Nanobody changes and their predicted effects on binding to Cmr5

The target was the bacterial CRISPR type III-B/RAMP module-associated protein Cmr5.

Target sequence: MINLDRIAAEASQSILNCIGTSAKRNTLQAKDLERLTANALGILQEQGLYAFFLYLLSKSGEEDEEKELEADEVASCVIMARLLSLLNQPELKHLSAAFANGWDQKPAQINKRKKELLQHVSGQISGDLRRLLMVKTLFEKALIYTRYGAKAITSSVAEGSS

Starting nanobody: EVQLVESGGGLVEAGGSLRLSCVASGLPFPPVLMAWFRQVPGQEREFVSHIIWIVGRTYYADSVKGRFTISRDNAKNAMYLQMNELKPDDTAVYYCAASLKNIDDPGDPSEYEFWGQGTQVTVSS

This is the structural model for those sequences.
């Protein structure tokens, strides 16, 4: 029996642990993570898993390694890397939903990688309704916890001010 | 249990090349950062290069920039250091390091959670 709540909670902690990650001058802040997570979660809930990945990929940057990553690009990479690696965990192996060894953003091959991910989502995941529903539910739970966790971190910075 | 295992060290003539590997096992999630450090006996560990694993960005110490290239293979949970134009001053034990959390100063060895045992690189003149 799969404990989706525990797995989702662990995934959310692994995402929150990336707060402060720097891409040169841009640093992933809790506020940016909260915003991108809320937007992505809404799309996942209303438009489904394929639209969810389209949205995140639209934020994941370009093939120019020398370009500074923006906050939304860092947040998107973090969310995709953690959620896709979650599907590789032993407890979820029977879903057959894993995408290689997770998200591997290589600027020189990013467009090929985006195409491969979208094909995996539309084929391997969406081709089995039970698999699709389980992945969607898992990601929703993880993003809900991430959103609240990021909000809590933002609120704690304002301690004692009012 | 998290383990980092380096390989690829050895003896090479000045001007030569070596490729170091670091294979990670036991990680619950991919690291946030992985790095190479090196150490000469009697000295502190010196930052060589790091990769912010989750976004794929790389950084180098000035002394190795243009000669060394860090890369990763996410499918194998492996990090590599291609070392070209080696100099006798590059002689050291090279260590792989990793963190599952963000680090404020990636050049500070005390901030890394996990370390390998090291691999010797010796560059003869």
């Amino acid at each position: 029996m799969i404990n989706l709540d525990r797995i989702a909670a662990e995934a959310s902690q692994s995402i929150l642990n990336c707060i402060g990650t720097s891409a040169k001058r841009n640093t992933l802040q809790a506020k940016d993570l909260e915003r991108l997570t809320a937007n992505a979660l809404g799309i996942l809930q209303e438009q489904g898993l394929y639209a969810f990945f389209l949205y995140l990929l639209s934020k994941s940057g370009e093939e120019d390694e020398e370009k500074e990553l923006e906050a939304d690009e860092v947040a998107s990479c973090v969310i995709m890397a953690r959620l896709l690696s979650l599907l590789n965990q032993p407890e979820l192996k029977h879903l057959s939903a894993a995408f290689a060894n997770g998200w591997d953003q290589k600027p020189a091959q990013i467009n090929k990688r985006k195409k491969e991910l979208l094909q995996h989502v539309s084929g391997q995941i969406s081709g089995d309704l039970r698999r699709l529903l389980m992945v969607k539910t898992l990601f929703e739970k993880a993003l809900i916890y991430t959103r609240y966790g990021a909000k809590a971190i933002t609120s704690s910075v304002a301690e004692g001010s009012s | 249990e998290v383990q980092l295992v380096e390989s690829g060290g050895g003896l090479v003539e000045a001007g030569g090349s070596l490729r170091l590997s670091c294979v990670a096992s036991g990680l619950p999630f991919p690291p946030v950062l992985m790095a190479w450090f090196r150490q000469v006996p009697g000295q502190e560990r010196e930052f060589v290069s790091h990769i912010i694993w989750i976004v794929g960005r790389t950084y180098y110490a000035d002394s190795v920039k243009g000669r060394f290239t860090i890369s990763r293979d996410n499918a194998k949970n492996a990090m590599y250091l291609q070392m070209n134009e080696l100099k006798p001053d590059d002689t050291a034990v090279y260590y792989c390091a990793a963190s599952l959390k963000n680090i404020d100063d990636p050049g500070d060895p005390s901030e890394y959670e996990f370390w390998g045992q090291g691999t010797q690189v010796t560059v003869s003149s």

All structures and outcomes here were computed, and no experiment supports the judgments about binding.

Round 1. Val55Leu, in the binder's CDR2, came out far ahead of the starting design in the prediction and became the incumbent. Valine had rested against target Leu69, Val74 and Cys77; leucine kept these partners and also reached Asn26. Its extra carbon probably filled this largely hydrophobic patch better. Elsewhere, binder Val32 and Asn102 gained contact with target Cys18.

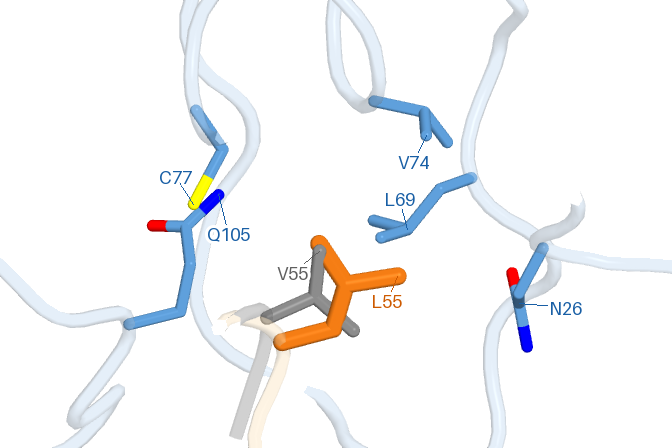
Val55Leu near target Asn26, Leu69, Val74 and Cys77, with the old side chain gray, the new one orange and target residues blue. Here and below, any dashes link polar atoms that lie close in one sampled model; the text follows the consensus of the predictions, so the two can differ.

Round 2. Ile103Pro, in CDR3, had a strongly negative predicted effect. Neither residue touched the target steadily, yet the binder shifted, and its Phe29, Leu55 and Asn102 lost contact with target Arg82, Leu69 and Ile19, respectively. Proline restricts the backbone and may have distorted the loop beside binder Asn102.

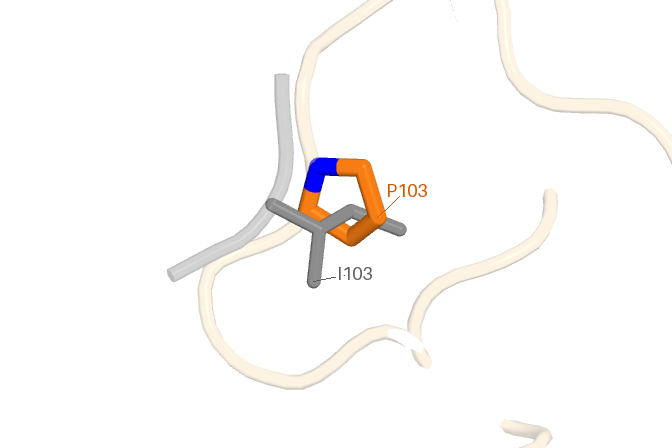
Ile103Pro, with no target residue near enough to be drawn.

Round 3. Asn102Leu, in CDR3, made the design far less likely to bind, by the model. Asparagine had formed a backbone-to-backbone hydrogen bond with target Asn17, bonded to the backbone of Cys18, and lain along Cys18, Ile19 and Gly20. The variant could not be placed reliably. A nonpolar side chain presumably suited this stretch of polar backbone poorly.

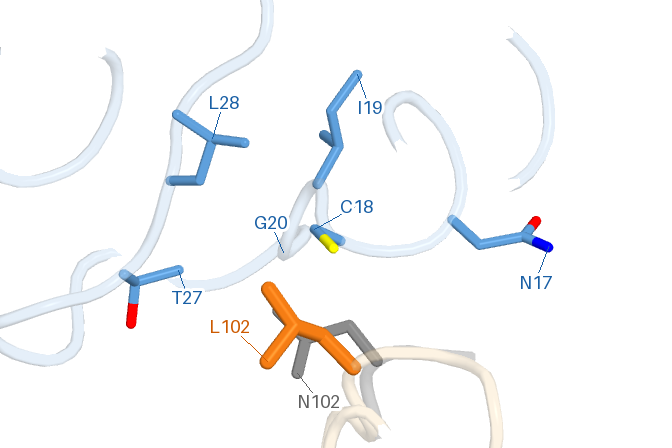
Asn102Leu overlaid on the incumbent's pose, with target Asn17, Cys18, Ile19 and Gly20.

Round 4. Leu55Trp and Arg57Leu, both in CDR2, together came out behind in the prediction. In a shifted pose, tryptophan retained target Leu69, Val74 and Cys77, lost Asn26, reached Ala23, Val78 and Pro107, and hydrogen-bonded to Thr21. Binder Arg57 had bonded to the backbone of target Glu65 and Lys67, whereas leucine there touched only Ala23. Tryptophan's wider reach did not make a better interface, though the pair left each change's share unclear.

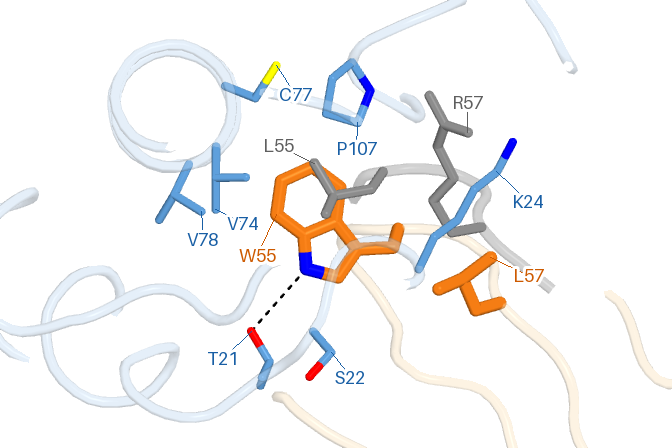
Leu55Trp and Arg57Leu, with target Thr21, Val74, Cys77, Val78 and Pro107.

Round 5. For Arg57Glu in CDR2 with Asp104Tyr in CDR3, the predicted effect was strongly negative, and no dependable binding arrangement emerged. Glutamate's side chain could not donate arginine's hydrogen bonds and may have been repelled by target Asp64, Glu65 and Glu66. Tyrosine replaced a small acid that had hydrogen-bonded to target Thr21. Either change could have been responsible.

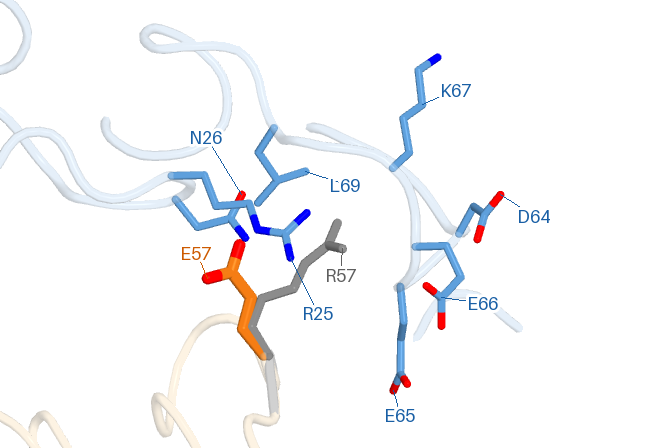
Arg57Glu overlaid on the incumbent's pose, with target Asp64, Glu65, Glu66 and Lys67.

Round 6. Pro28Thr in CDR1 and Glu113Asp in CDR3 made the design more likely to bind, by the model, and both joined Leu55 in the incumbent. Binder position 28 only grazed target Gln89 before and after, and position 113 had no steady partner in either form. Binder framework residue Asn74 regained a hydrogen bond to the backbone of target Asn101, also seen in the starting design. The changed residues' own contacts did not explain the gain, and neither was tested alone.

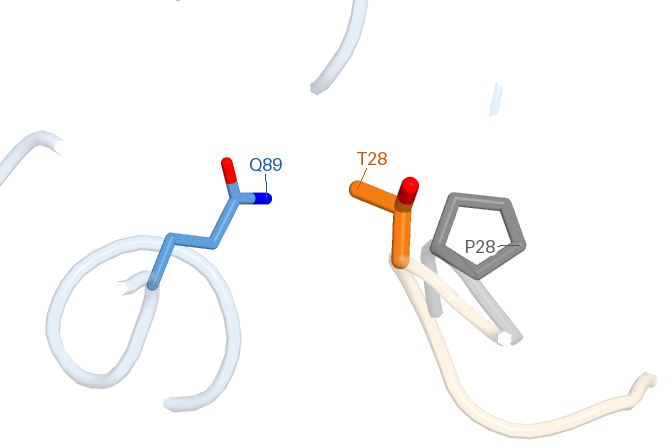
Pro28Thr beside target Gln89.

Round 7. Asn102Ser, in CDR3, left the prediction about level and was not kept. Serine preserved the backbone bond with target Asn17 and still touched Cys18, but lost the hydrogen bond to Cys18 and the contacts with Ile19 and Gly20. Those interactions therefore seemed dispensable. Set beside round 3, this suggested room for a small polar residue but not for leucine.

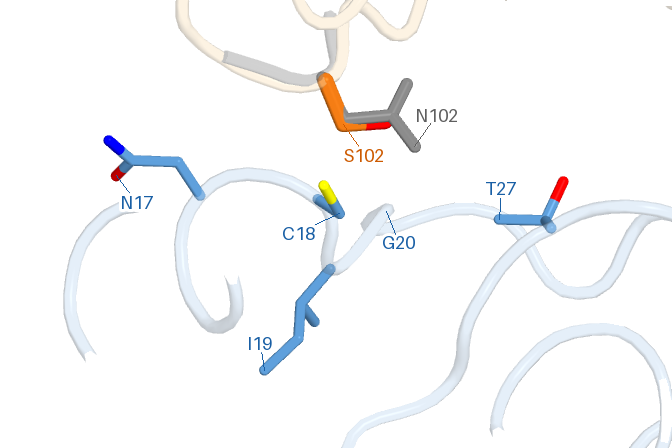
Asn102Ser, with target Asn17, Cys18, Ile19, Gly20 and Thr27.

Round 8. Combining Asn102Ser with Asp104Tyr in CDR3 put the design far behind in the prediction, with no trustworthy placement on the target. Binder Asp104 had hydrogen-bonded to target Thr21 and, through its own backbone, to Lys24. Since serine alone was tolerated, the damage pointed to tyrosine, at least alongside serine. Its ring may have been too bulky for this target loop.

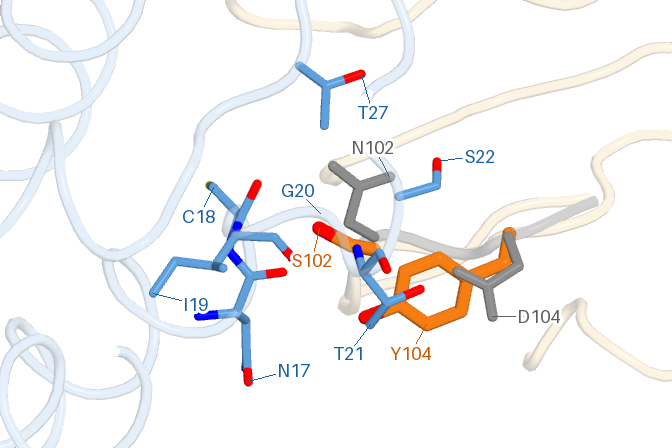
Asn102Ser and Asp104Tyr overlaid on the incumbent's pose, with target Asn17 through Ser22.

Round 9. With Ile54Gly in CDR2, the design was much less likely to bind, by the model. Isoleucine had nestled against target Cys77, Val78, Ala81 and Arg82 on a helix face. The binder moved, and glycine instead made a backbone hydrogen bond to target Asn17, while binder Leu55 lost target Leu69 and binder Arg57 lost its bond to Glu65. The hydrophobic side chain had probably anchored the whole loop.

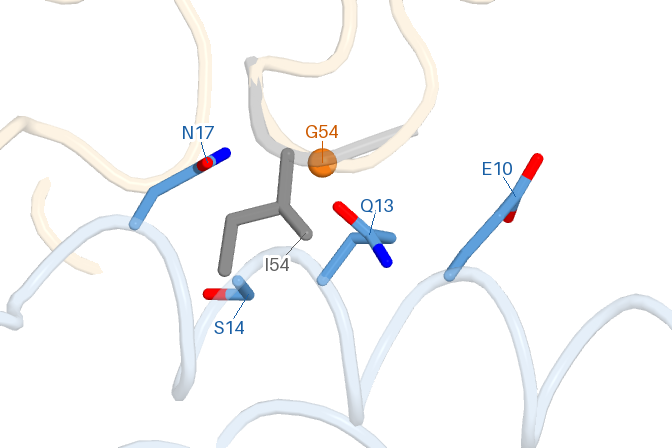
Ile54Gly, with the earlier binder overlaid on the new pose near target Glu10, Gln13, Ser14 and Asn17.

Round 10. Pro30Lys in CDR1 and Lys101Thr in CDR3 had a large negative predicted effect. Binder position 30 kept its backbone hydrogen bond to target Arg82, and position 101 still leaned on target Asn17, although binder Leu55 lost target Val74. These modest differences did not account for so large a drop. Lost proline rigidity, or a positive charge near Arg82, might have contributed.

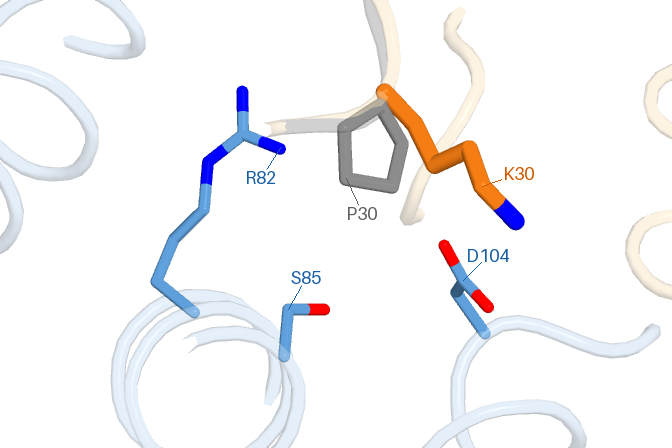
Pro30Lys, with target Arg82, Ser85 and Asp104.

Round 11. Leu55Phe, in CDR2, came out behind in the prediction. Phenylalanine held target Leu69, Val74 and Cys77 but lost Asn26, and binder Asn74 lost its bond to target Asn101. Among the hydrophobic residues tried here, leucine appeared to fit best, with valine perhaps too short and aromatic rings too broad.

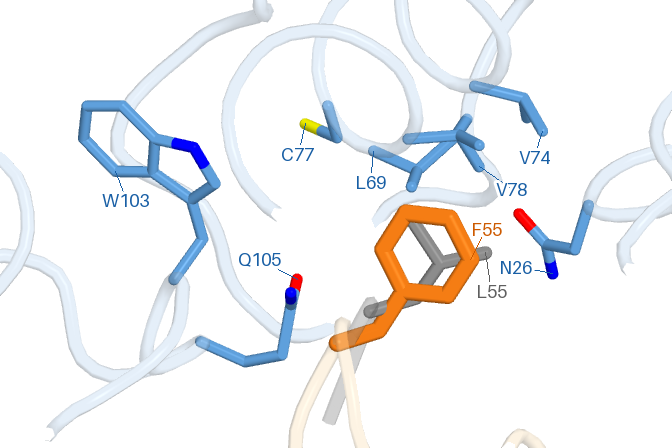
Leu55Phe, with target Asn26, Leu69, Val74, Cys77 and Trp103.

Round 12. Val32Tyr in CDR1 together with Ile52Tyr in CDR2 left the design far less likely to bind, by the model. Valine had sat against target Cys18, and isoleucine had just brushed Asn26. The variant's position on the target was uncertain. Crowding by one or both rings was a plausible cause.

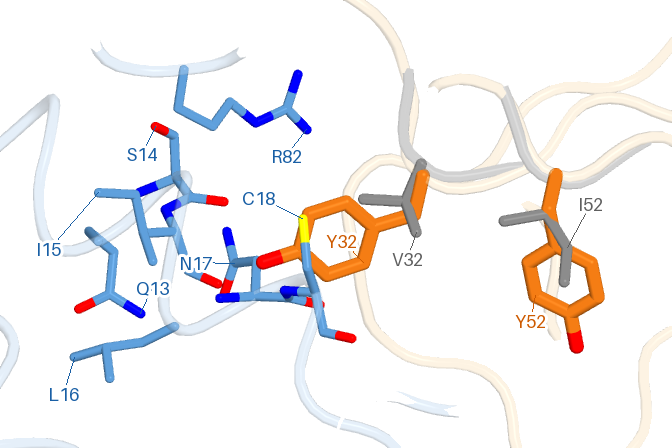
Val32Tyr and Ile52Tyr overlaid on the incumbent's pose, with target Gln13 through Cys18 and Arg82.

Round 13. For Asn102Ser with Asp104Gly, both in CDR3, the predicted effect was strongly negative. The binder shifted, and serine kept the Asn17 bond while hydrogen-bonding to target Cys18, Ile19 and Thr21. Glycine, however, lost aspartate's bonds to target Thr21 and Lys24, and binder Leu55 and Asn74 lost their links to target Val74 and Asn101. Both a large and a tiny replacement had now fared badly alongside serine, suggesting that aspartate itself mattered, beyond any question of bulk.

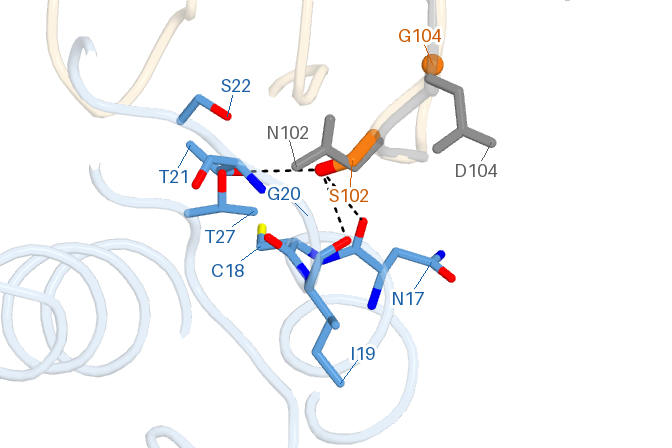
Asn102Ser and Asp104Gly, with target Asn17 through Ser22 and Thr27.

Round 14. Pro31Arg, in CDR1, fell far behind in the prediction, and the variant found no convincing pose. Proline had made only glancing contact with target Arg82, so lost packing explained little. It may have shaped CDR1, or the new arginine may have been repelled by Arg82.

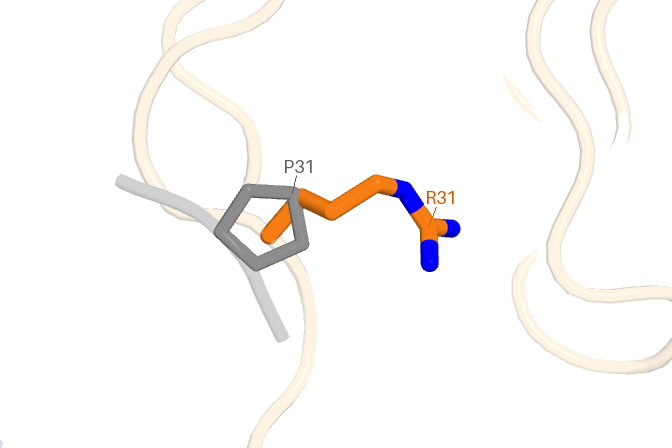
Pro31Arg overlaid on the incumbent's pose, with no target residue near enough to be drawn.

Round 15. Arg57Leu alone, in CDR2, made the design much less likely to bind, by the model. Arginine had lain against target Asn26, Glu65 and Leu69 while hydrogen-bonding to the backbone of Glu65 and Lys67. Leucine touched only target Ala23, the pose moved, and binder Asn74 and Asp104 lost their bonds to target Asn101 and Thr21. Arginine's length and hydrogen-bond donors probably tethered the binder to the acidic loop.

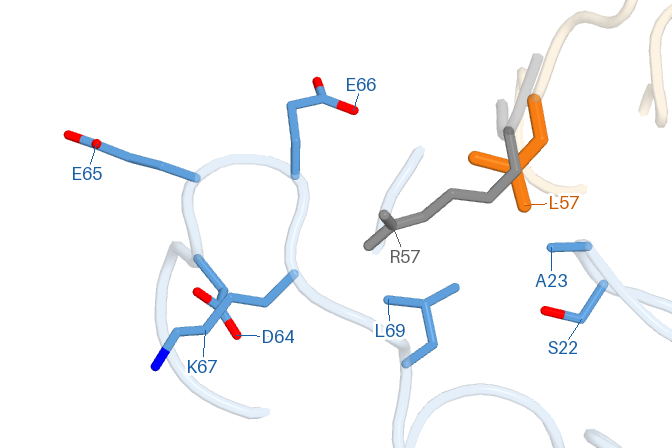
Arg57Leu, with target Ala23, Glu65, Lys67 and Leu69.

Round 16. Ile54Leu and Arg57His, both in CDR2, came out far behind in the prediction. Leucine kept target Val78, Ala81 and Arg82 but lost Cys77. Histidine met target Ala23 and Lys24 in place of arginine's partners, and binder Leu55 and Asn102 also lost some of theirs. Histidine was plausibly too short to replace arginine, though the altered branching at position 54 could also have mattered.

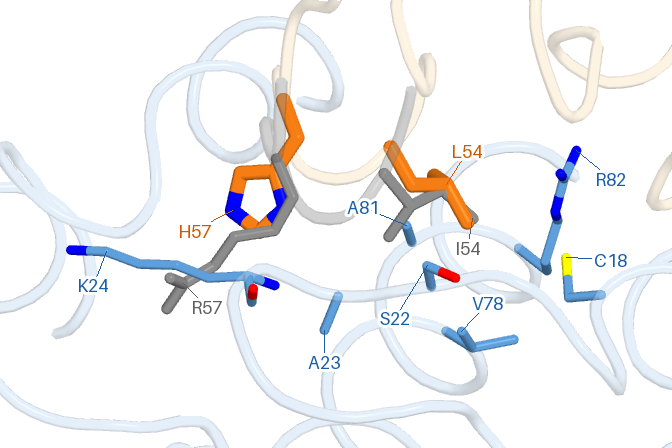
Ile54Leu and Arg57His, with target Ala23, Lys24, Val78, Ala81 and Arg82.

Round 17. Tyr59Gly, in CDR2, had a roughly neutral predicted effect, and the incumbent stayed. Tyrosine had only skimmed target Arg25 and Asn26, and glycine made no steady contact. The ring apparently contributed little at this edge of the interface.

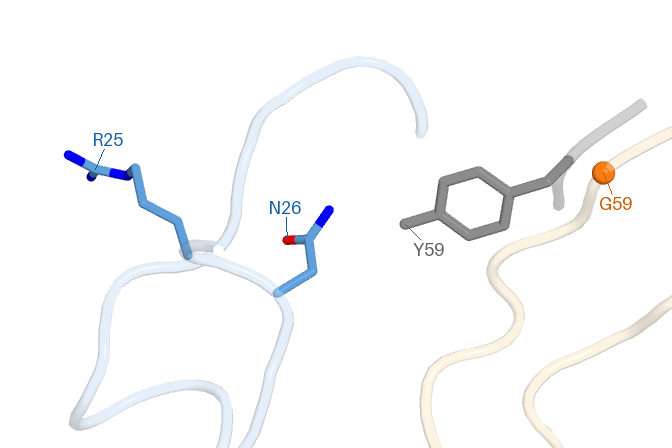
Tyr59Gly, with target Arg25 and Asn26.

The best design carried Val55Leu, Pro28Thr and Glu113Asp. It was far more likely to bind than the starting nanobody, by the model, although its interface was predicted with only moderate confidence.

Final nanobody: EVQLVESGGGLVEAGGSLRLSCVASGLTFPPVLMAWFRQVPGQEREFVSHIIWILGRTYYADSVKGRFTISRDNAKNAMYLQMNELKPDDTAVYYCAASLKNIDDPGDPSEYDFWGQGTQVTVSS

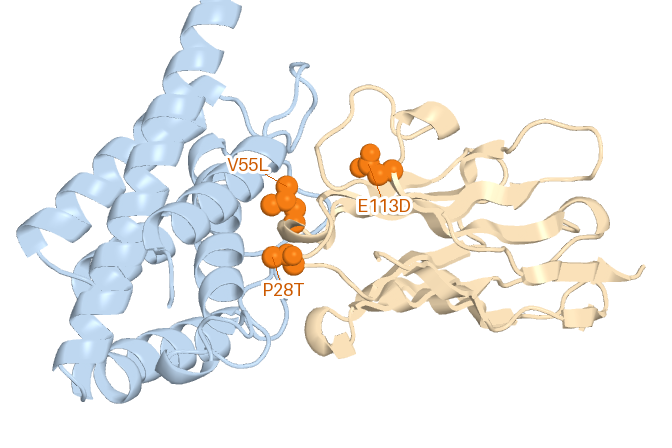
The final complex, with the target pale blue, the binder pale orange and side chains that differ from the start as orange spheres.

Against Cmr5, the predictions favored aliphatic CDR2 side chains on the hydrophobic surface running from target Leu69 to Ala81: isoleucine at binder position 54 and leucine at 55. Beside them, they favored arginine at 57, a long hydrogen-bond donor that reached the backbone of target Glu65 and Lys67. In CDR3, they favored a small polar residue at 102, asparagine or serine, against target Asn17 and Cys18, and aspartate at 104 beside target Thr21 and Lys24.

The modelled interface also included binder Phe29, whose ring lay against target Ala11, Ser14, Arg82, Ser85 and Leu86. In the binder's framework, Arg72 formed a salt bridge with the target's own Asp104, and Asn74 bonded to target Asn101. These positions were never varied, so their preferences remained untested.

The predictions disfavored glycine at binder position 54, aromatic rings at 55, leucine at 102, proline at 103 and paired tyrosines at 32 and 52. They also disfavored every variant that replaced binder Pro30, Pro31, Arg57 or Asp104, though positions 30 and 104 were changed only alongside others. Sparse contact did not make a position safe to alter: binder Tyr59 could be spared, but the changes at Pro31 and Ile103 carried large predicted costs, perhaps because those residues helped hold the contacting loops in shape.